The surface that the binder came to cover was made of helices and their neighbouring loops, with methionine, valine and isoleucine side chains lying near lysine, arginine and aspartate. It belonged to an archaeal reverse transcriptase domain-containing protein, of which the sequence used here may be a single domain.

Target sequence: MIAVDTKSAYDCIEADMRAIVGDMAPAMLRKRLRDVHADVANLTREDLEKIVVLLRDRTFPSILGADGAQAKAVQYLAWIGDGP

The binder was a nanobody, whose framework carries three variable loops, CDR1, CDR2 and CDR3.

Starting sequence: QWQLVESGGGLVQAGGSLRLSCTASGFTFSPDLTGWYRQTAGNEREWVALIAINGYTNYADSVKGRFTISRDNAKNTVYLQMNSLKPEDTAVYYCTAMFFLTDEGDDPYWGQGTPVTVSS

A model of the two together, with the target as the first chain:
Amino acid sequence: MIAVDTKSAYDCIEADMRAIVGDMAPAMLRKRLRDVHADVANLTREDLEKIVVLLRDRTFPSILGADGAQAKAVQYLAWIGDGP
Amino acid sequence: QWQLVESGGGLVQAGGSLRLSCTASGFTFSPDLTGWYRQTAGNEREWVALIAINGYTNYADSVKGRFTISRDNAKNTVYLQMNSLKPEDTAVYYCTAMFFLTDEGDDPYWGQGTPVTVSS
């Protein structure tokens, strides 16, 4: 899946995370938004890519293992695409 | 300082059951996520199960229907009930806790591990 825009990619990532951790997913993503000093209203593709890297490095290894974390990052970056 | 202590491991015959415990000391045990992992010699840790603070649970496909994670907040303890054990479940089992609300860090806390051996 390649999302139409950055917000759509964010929503797809949140939905996938809900399948893993349930209703904690929005809060976990809001933490990463704070880490990159962004909010959903002004979210850029570059900030979302930084969020995916944080998910890969800080969030998912403890949940999915190193290989699972890498696989999710590849998947999520593909959803963000090349962007404009 | 947080410390997580796993217990309940041991030797069991295939088809048997064990209940692992993960008890926190130092604080009220309210992690945003608690998980169980297992590791065999020479391999990376494999995720087994998780429980979120809101009660949501999820399991690796290899243990679905056989393992149940649960939490007792009064005892600061998370449990892993392991039923219908197979030799391939043999591993050292670790619990971990993740606190995503703190701005100081998001490194997980890990226990020291409890070994489980399932003989055929």
């Amino acid at each position: 899946m390649i999302a139409v825009d950055t917000k759509s990619a964010y929503d797809c990532i949140e939905a996938d995370m809900r399948a893993i951790v349930g209703d904690m997913a929005p809060a976990m993503l809001r933490k990463r938004l704070r880490d990159v000093h962004a909010d959903v209203a002004n979210l850029t593709r570059e900030d979302l890519e930084k969020i995916v890297v944080l998910l890969r490095d800080r969030t998912f290894p403890s949940i999915l293992g190193a290989d699972g974390a890498q696989a999710k990052a590849v998947q999520y970056l593909a959803w963000i695409g090349d962007g404009p | 300082q947080w410390q997580l202590v796993e217990s309940g491991g041991g030797l069991v015959q295939a088809g048997g059951s064990l209940r692992l415990s993960c008890t926190a000391s130092g604080f009220t045990f309210s992690p945003d996520l608690t998980g169980w992992y297992r590791q065999t010699a020479g391999n990376e840790r494999e995720w087994v199960a998780l429980i979120a603070i809101n009660g949501y649970t999820n399991y690796a496909d290899s243990v679905k229907g056989r393992f149940t994670i649960s939490r007792d907040n009064a005892k600061n303890t998370v449990y892993l009930q392991m039923n219908s054990l197979k030799p391939e479940d043999t591993a050292v089992y670790y619990c971990t806790a993740m606190f995503f609300l703190t701005d100081e860090g998001d490194d997980p806390y890990w226990g020291q591990g409890t070994p489980v051996t399932v003989s055929s």

All structures and changes in binding described here were computed, not measured. Residues were numbered sequentially along each chain, not by an antibody scheme. Each mutant was made from the best design so far and compared with it.

## Leu33→Ile and Phe100→Tyr

The predicted interaction with the target was essentially unaffected by Leu33→Ile in CDR1 and Phe100→Tyr in CDR3. Both swaps were conservative, one moving a branch point and the other adding a hydroxyl to a ring. Neither the starting design nor the mutant could be placed reliably on the target, so there were no contacts to compare, and the starting design stayed.

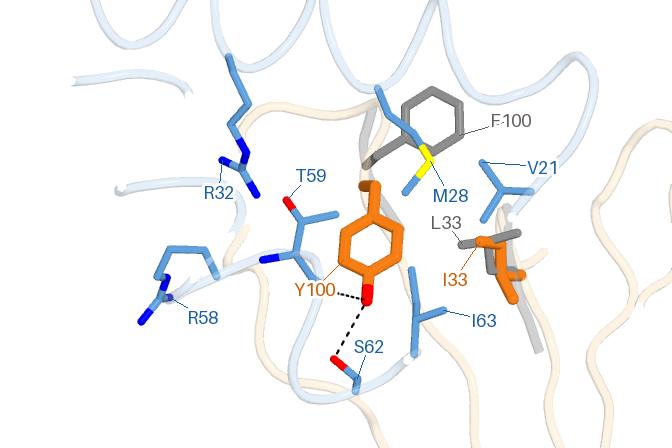
Phe100→Tyr and Leu33→Ile, with old side chains in gray, new ones in orange and target residues, including Met28, Arg32 and Ile63, in blue. Only one of the repeated predictions is pictured each time, with dashes for its possible hydrogen bonds; the text counts only contacts that most of the models share.

## Ala52→Ile

With Ala52→Ile in CDR2, the binder was predicted to hold the target about as firmly as before. A larger hydrophobic side chain can help when it has a hollow to fill, but the binder's placement remained uncertain and no such fit could be identified. Ala52 was retained.

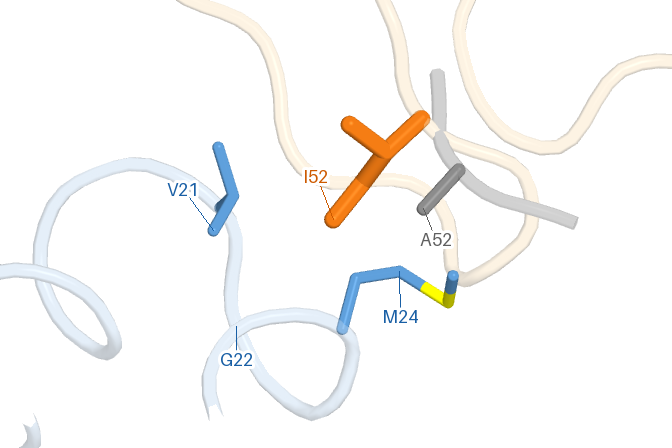
Ala52→Ile, shown with the target's Val21, Gly22 and Met24.

## Asn58→Tyr and Asp103→Phe

Asn58→Tyr in CDR2 with Asp103→Phe in CDR3 was a probable impairment to modelled binding. Two small polar side chains became aromatic, and a negative charge was lost. With no dependable structure of either complex, the decline could not be traced to a contact or to one swap. Both were dropped.

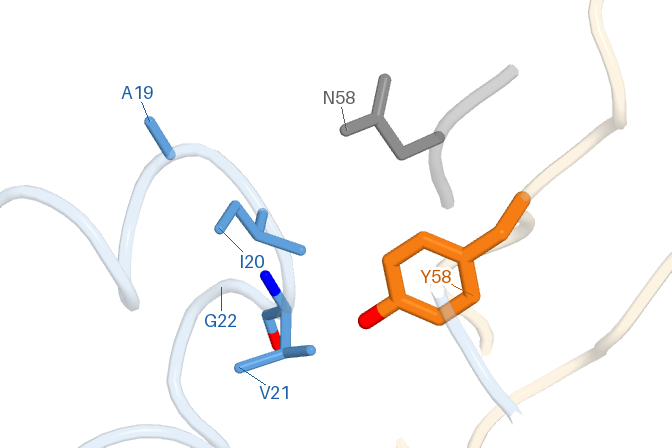
Asn58→Tyr, shown with the target stretch from Ala19 to Gly22.

## Met98→Leu and Thr102→Gly

The computed interaction hardly changed with Met98→Leu and Thr102→Gly, both in CDR3. Leucine kept position 98 hydrophobic, while glycine removed a side chain and allowed the backbone more freedom. The binder still had no settled position on the target, and the pair was set aside.

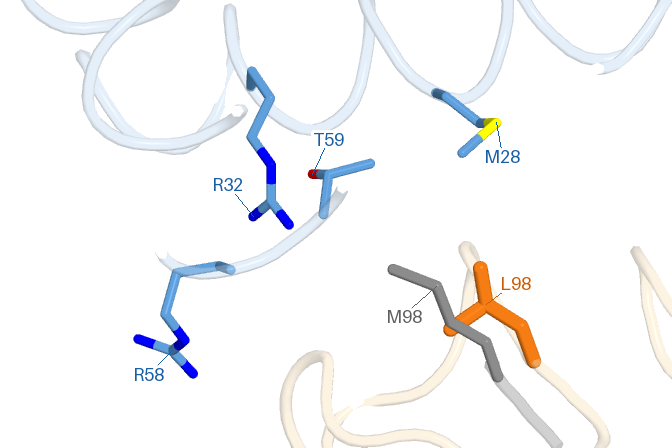
Met98→Leu, with target residues Met28, Arg32, Arg58 and Thr59.

## Asp32→Trp and Asn58→Ile

With Asp32→Trp in CDR1 and Asn58→Ile in CDR2, the binder was expected to hold the target less firmly. Both swaps traded polar groups for hydrophobic bulk, which generally pays only if it is buried against a matching surface. No reliable contacts were available to explain the loss, and neither swap was kept.

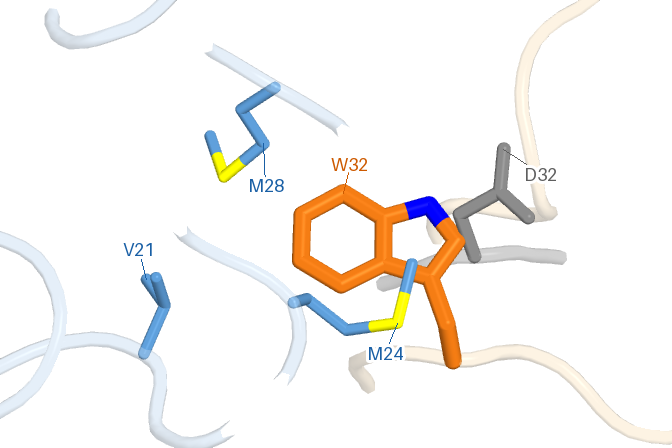
Asp32→Trp, with the target's Val21, Met24 and Met28.

## Thr34→Ile and Gly105→Asp

Thr34→Ile in CDR1 with Gly105→Asp in CDR3 was a probable wash for predicted binding. An extra carboxylate might have suited a target bearing several arginines, but salt bridges depend on geometry, and the arrangement of this complex was unresolved. The starting design remained the best so far.

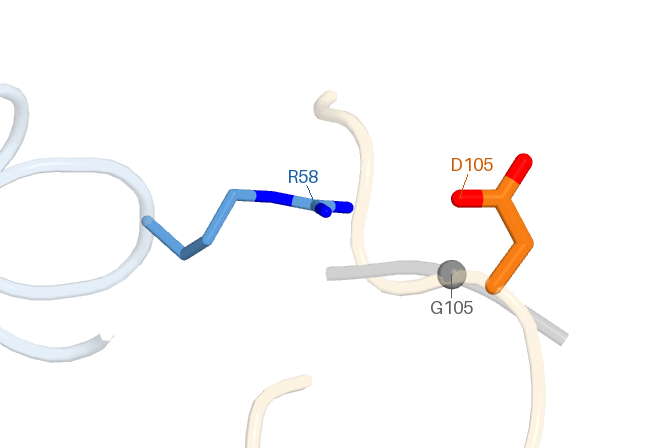
Gly105→Asp, shown with Arg58 of the target.

## Leu50→Asn and Tyr56→Lys

The modelled interaction was much the same after Leu50→Asn and Tyr56→Lys. These swaps made CDR2 more polar, replacing a hydrocarbon side chain with an amide and a ring with a flexible positive charge. No trustworthy binding orientation emerged, and the pairing left the effect of each swap unknown. Neither was carried forward.

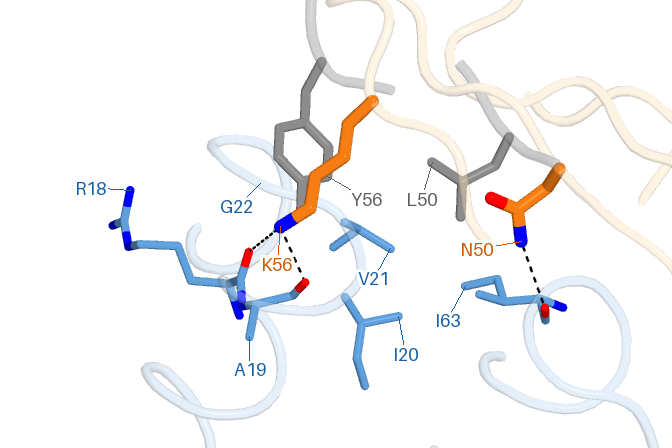
Tyr56→Lys and Leu50→Asn, with target residues Arg18 to Gly22 and Ile63.

## Asp32→Met and Tyr56→Ile

With Asp32→Met in CDR1 and Tyr56→Ile in CDR2, the predicted hold on the target weakened. For a second time a hydrophobic replacement for the binder's Asp32 accompanied a decline, although losing the ring at position 56 could equally have been responsible. The models were too uncertain to tell, and the mutant was discarded.

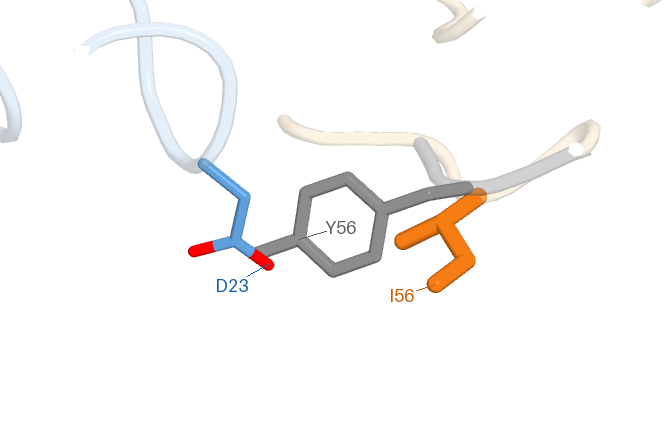
Tyr56→Ile and the target's Asp23, with the old binder laid onto the new pose.

## Met98→Gly

Met98→Gly in CDR3 came out as a probable wash in the prediction. Removing a whole side chain at no apparent cost suggested that Met98 contributed little to this design, though a binder with no defined placement may have had little to lose. The methionine stayed.

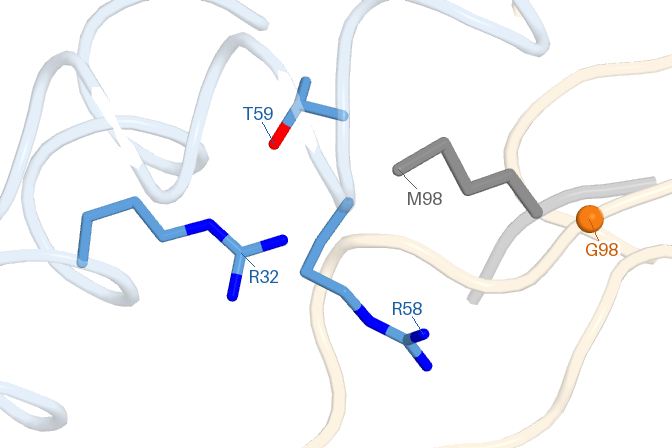
Met98→Gly, with the target's Arg32, Arg58 and Thr59.

## Ile53→Phe and Tyr56→Leu

The computed interaction suffered with Ile53→Phe and Tyr56→Leu. CDR2 gained an aromatic ring at one position and lost one at another, so it changed shape while staying rich in hydrophobic groups. No credible contacts accounted for the result, and the starting design was again retained.

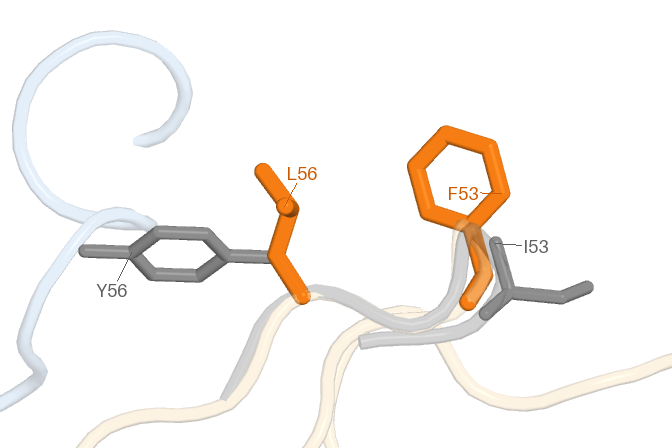
Tyr56→Leu and Ile53→Phe, with the old binder laid onto the new pose and no target residue close enough to draw.

## Tyr56→Phe and Asp106→Thr

With Tyr56→Phe in CDR2 and Asp106→Thr in CDR3, the binder was predicted to hold the target about as firmly as the starting design did. This mutant did have readable contacts. Phe56 lay against the target's Ile20, Val21 and Gly22, a largely nonpolar stretch suited to a flat ring, while Thr106 only grazed the target's Arg32 and Arg58. These contacts brought no clear advantage, and the pair was not adopted.

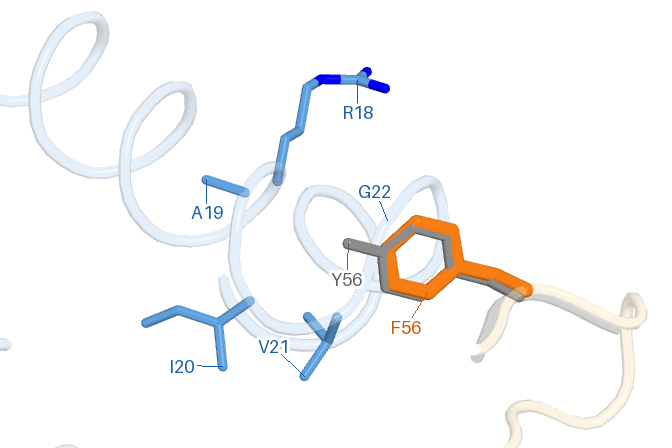
Tyr56→Phe, with the target stretch from Arg18 to Gly22.

## Leu50→Thr

Leu50→Thr in CDR2 was a probable improvement in predicted binding, and a large one. Where the leucine version had no reliable placement, this mutant sat on the target with Thr50 hydrogen-bonded to the backbone of the target's Ser62, in a loop.

Because the swap came alone, the gain belonged to it. A plausible reading was that threonine's short, branched side chain let the loop approach and gave its backbone a polar partner, which leucine's could not. Polarity alone was perhaps insufficient, since asparagine here had brought no gain when paired with Tyr56→Lys. The Thr50 mutant became the best design so far.

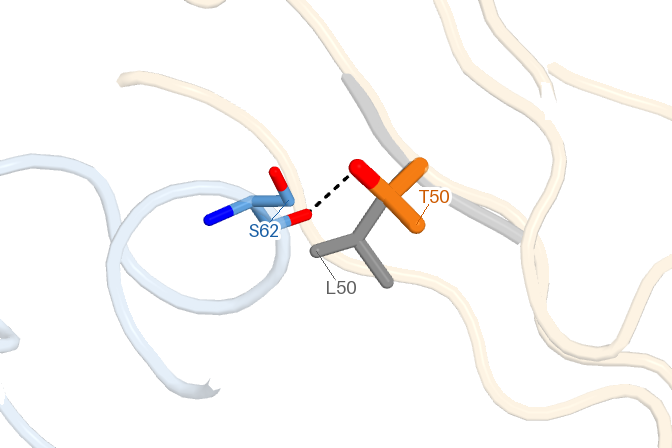
Leu50→Thr and the target's Ser62, with the old binder laid onto the new pose.

## Asn54→Thr and Asp107→Ser

The predicted interaction was largely unaffected by Asn54→Thr in CDR2 and Asp107→Ser in CDR3. Like asparagine, Thr54 hydrogen-bonded to the backbone of the target's Val21 and rested against its Met24, but the hydrogen bond to its Asp23 disappeared. Ser107 made no lasting contact, whereas Asp107 had formed a salt bridge with the target's Arg58.

Elsewhere, the binder's Asp103 lost a salt bridge to the target's Arg34, while binder residues Thr50, Tyr56 and Asn58 gained contact with target residues Ile63, Ala19 and Leu64, respectively. The new packing may have offset the polar losses. Neither swap was kept.

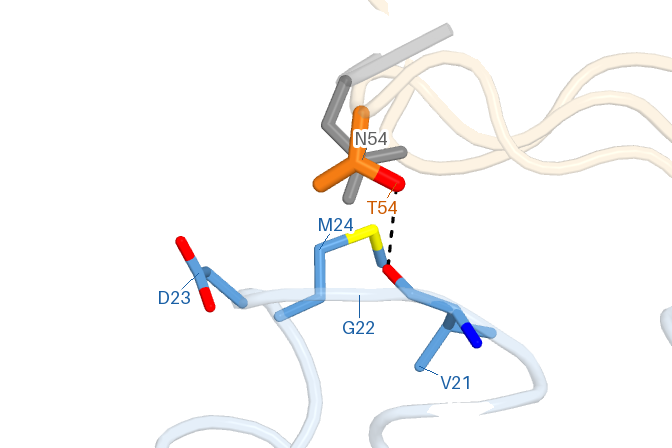
Asn54→Thr, with the target's Val21, Gly22, Asp23 and Met24.

## Thr50→Leu and Asp106→Trp

With Thr50→Leu in CDR2 and Asp106→Trp in CDR3, the binder was predicted to hold the target far less firmly, and its placement became uncertain again. Leucine removed the hydroxyl that had bonded to the target's Ser62 backbone. Tryptophan removed a carboxylate that had bridged to the target's Arg32 and Arg58, albeit near the like charge of its Asp35. Undoing Thr50 could have explained the fall by itself, so the cost of Trp106 remained unknown. Both swaps were rejected.

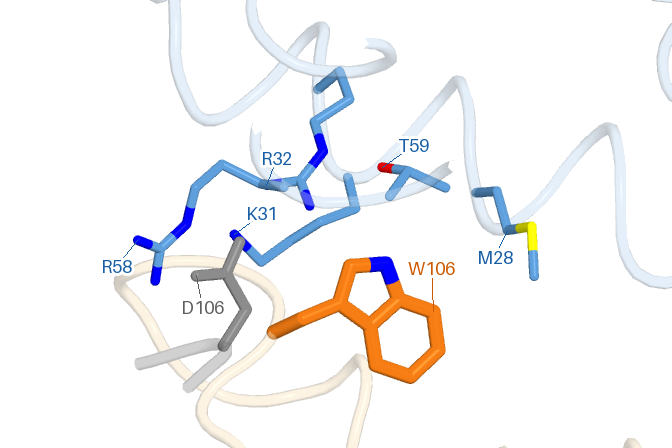
Asp106→Trp, with the mutant laid onto the earlier design's pose and target residues including Lys31, Arg32 and Arg58.

## Asp32→Leu

Asp32→Leu in CDR1 was a probable impairment, with a large drop in computed binding. The binder's Asp32 had only brushed the target's Met24, yet without it the complex lost its defined arrangement. Direct contacts did not explain this. The aspartate may have supported the shape of CDR1 or favored an exposed position, which would also fit the declines of the double mutants carrying tryptophan or methionine here. Asp32 stayed.

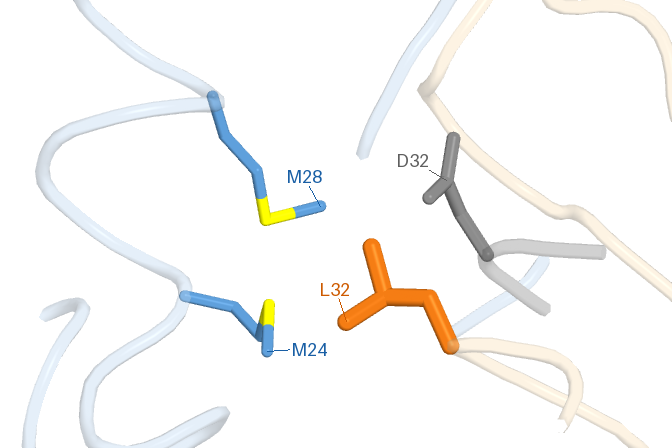
Asp32→Leu, with the target's Met24 and Met28.

## Asn58→Trp and Pro108→Glu

The modelled interaction benefited greatly from Asn58→Trp in CDR2 and Pro108→Glu in CDR3. Asn58 had touched the target's Ile63, and the broader tryptophan reached both Ile63 and Val21. Pro108 had made no consistent contact, and Glu108 only skimmed the target's Arg58.

The surrounding contacts shifted too. The binder's Leu33 met the target's Met28, and its Ala52 and Phe100 met the target's Met24. In exchange, binder residues Ile53 and Leu101 left Met24 and Met28, respectively, and Asp106 lost its salt bridge to the target's Arg32.

An indole spanning two hydrophobic side chains seemed the likelier source of the gain, but neither swap was tested alone. Tyrosine and isoleucine at position 58 had appeared in poorer mutants, though with other partner swaps and without Thr50. Trp58 and Glu108 joined Thr50 in the best design so far.

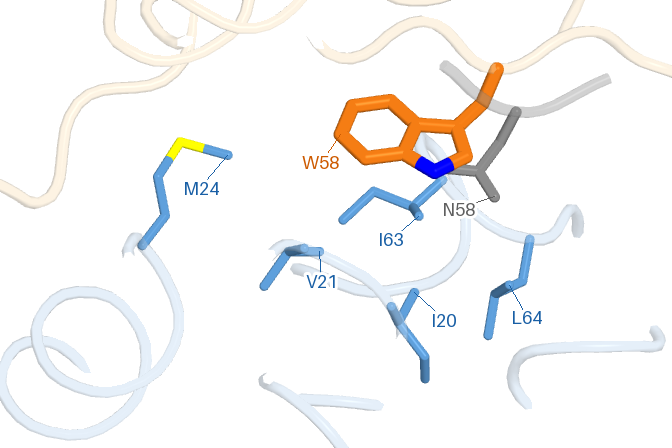
Asn58→Trp, with the target's Ile20, Val21, Met24, Ile63 and Leu64.

## Tyr56→Phe and Phe100→Tyr

With Tyr56→Phe in CDR2 and Phe100→Tyr in CDR3, the binder's expected hold on the target was about as firm as before. Phe56 covered the target's Ile20, Val21 and Gly22 just as tyrosine had, suggesting that the ring mattered more than the hydroxyl. Tyr100 kept the contacts with the target's Ala27, Met28 and Lys31 and the backbone hydrogen bond to its Arg34. It lost the target's Met24, which the binder's Ile53 regained. The best design so far was unchanged.

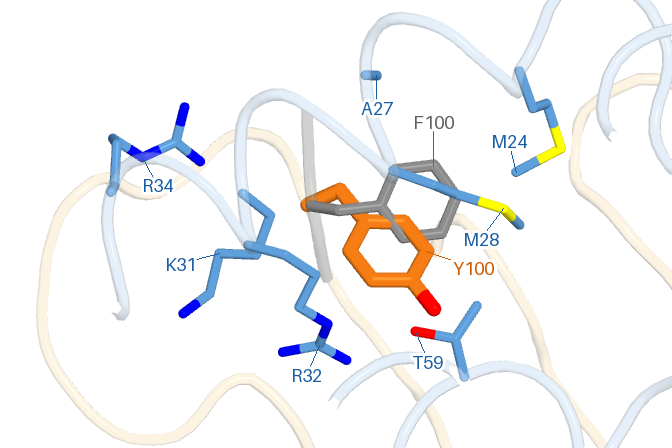
Phe100→Tyr, with target residues including Met24, Ala27, Met28, Lys31 and Arg34.

## Thr50→Asn and Phe99→Trp

Thr50→Asn in CDR2 with Phe99→Trp in CDR3 was a probable impairment, and the predicted loss was large. Asn50 still hydrogen-bonded to the target's Ser62 backbone, while Trp99 lost the slight contact that Phe99 had made with the target's Lys31.

The binder's Leu33 parted from the target's Met28, and its Phe100 from the target's Ala27 and Lys31. New contacts from the binder's Leu101 to Met28, and salt bridges from its Asp106 to the target's Lys31 and Arg32, did not compensate. Either asparagine's shape or tryptophan's bulk may have disturbed the packing, and keeping the Ser62 bond was evidently not enough. Both swaps were dropped.

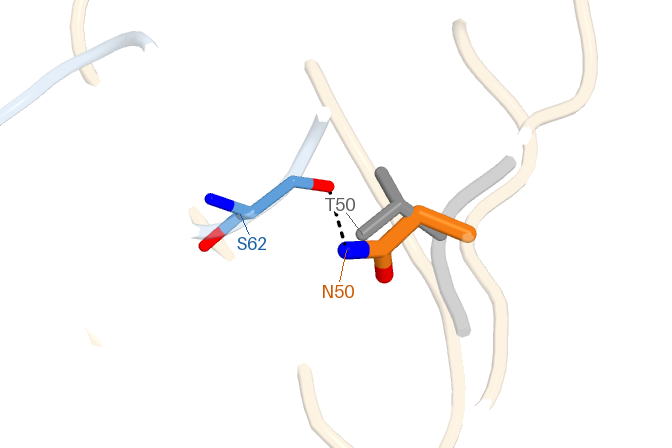
Thr50→Asn, shown with Ser62 of the target.

## Tyr56→Phe and Asp103→Asn

The predicted interaction benefited from Tyr56→Phe in CDR2 and Asp103→Asn in CDR3. Phe56 again preserved the contacts with the target's Ile20, Val21 and Gly22. Asp103 had lacked a steady partner in the preceding best design, and Asn103 only lightly touched the target's Lys31 and Arg34.

More changed elsewhere. The binder's Ile53 settled against the target's Met24, and its Leu101 gained contact with the target's Met28 and a backbone hydrogen bond to Arg34. Binder residues Leu33 and Phe100 lost contact with Met28 and Met24, respectively, and the binder's Tyr37 lost a hydrogen bond to the target's Ser62.

Since Tyr56→Phe had twice appeared in neutral mutants, Asn103 may have helped by letting CDR3 resettle, but no mutant isolated it. Both swaps were carried forward.

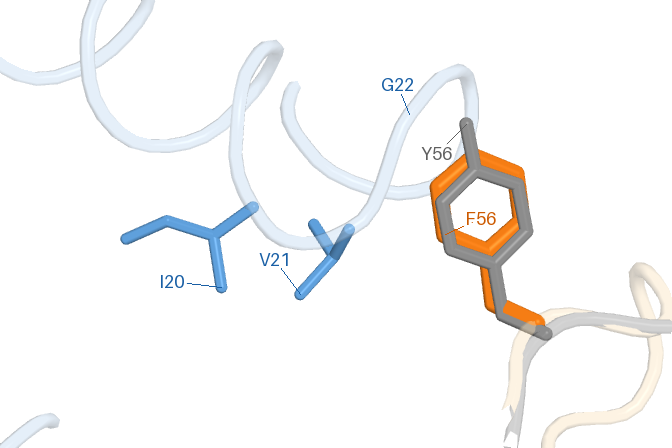
Tyr56→Phe, with the target's Ile20, Val21 and Gly22.

## What the predictions favored

This last mutant was the best overall, with far better predicted binding than the start and a confidently modelled interface. It carried Leu50→Thr, Tyr56→Phe, Asn58→Trp, Asp103→Asn and Pro108→Glu.

Final sequence: QWQLVESGGGLVQAGGSLRLSCTASGFTFSPDLTGWYRQTAGNEREWVATIAINGFTWYADSVKGRFTISRDNAKNTVYLQMNSLKPEDTAVYYCTAMFFLTNEGDDEYWGQGTPVTVSS

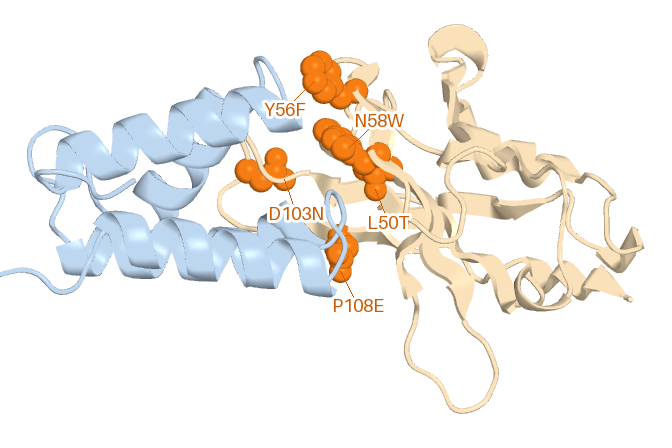
The whole final complex, with the target in pale blue, the binder in pale orange and side chains that differ from the start as orange spheres.

At the target loop from Ser62 to Gly65, the predictions favored a compact hydrogen-bonding side chain with hydrophobic neighbours. The binder's Thr50, the only swap shown to help on its own, bonded to the Ser62 backbone. Framework residue Trp47 did the same while lying along the loop, and Leu33 of CDR1 touched the target's Ile63.

Across the target's Ile20 to Met24, they favored aromatic rings in CDR2. Position 56 accepted phenylalanine or tyrosine, and Trp58 spanned the target's Val21 and Ile63 while hydrogen-bonding to its Ile20 backbone. The binder's Ala52, Ile53 and Asn54 gathered around Met24, with Asn54 also bonding to the target's Asp23 and Val21 backbone.

Along the target's Ala27 to Asp35, the favored design combined hydrophobic and polar contacts from CDR3. Phe100 and Leu101 together covered the target's Ala27, Met28 and Lys31, and the backbones of Leu101 and Glu104 bonded to its Arg34 and Lys31, respectively. The acidic Asp106 paired with the target's Lys31 and Arg32 despite the nearby Asp35.

The predictions argued against leucine at binder position 50 and against hydrophobic replacements for the binder's Asp32, however slight its contact looked. They also disfavored Asn50 combined with Trp99 and, less certainly, aliphatic side chains at position 56, which were tried only in pairs. Extra salt bridges or hydrophobic bulk did not ensure a gain, and the best predicted binders combined Thr50's backbone hydrogen bond with aromatic rings resting on the target's nonpolar patches.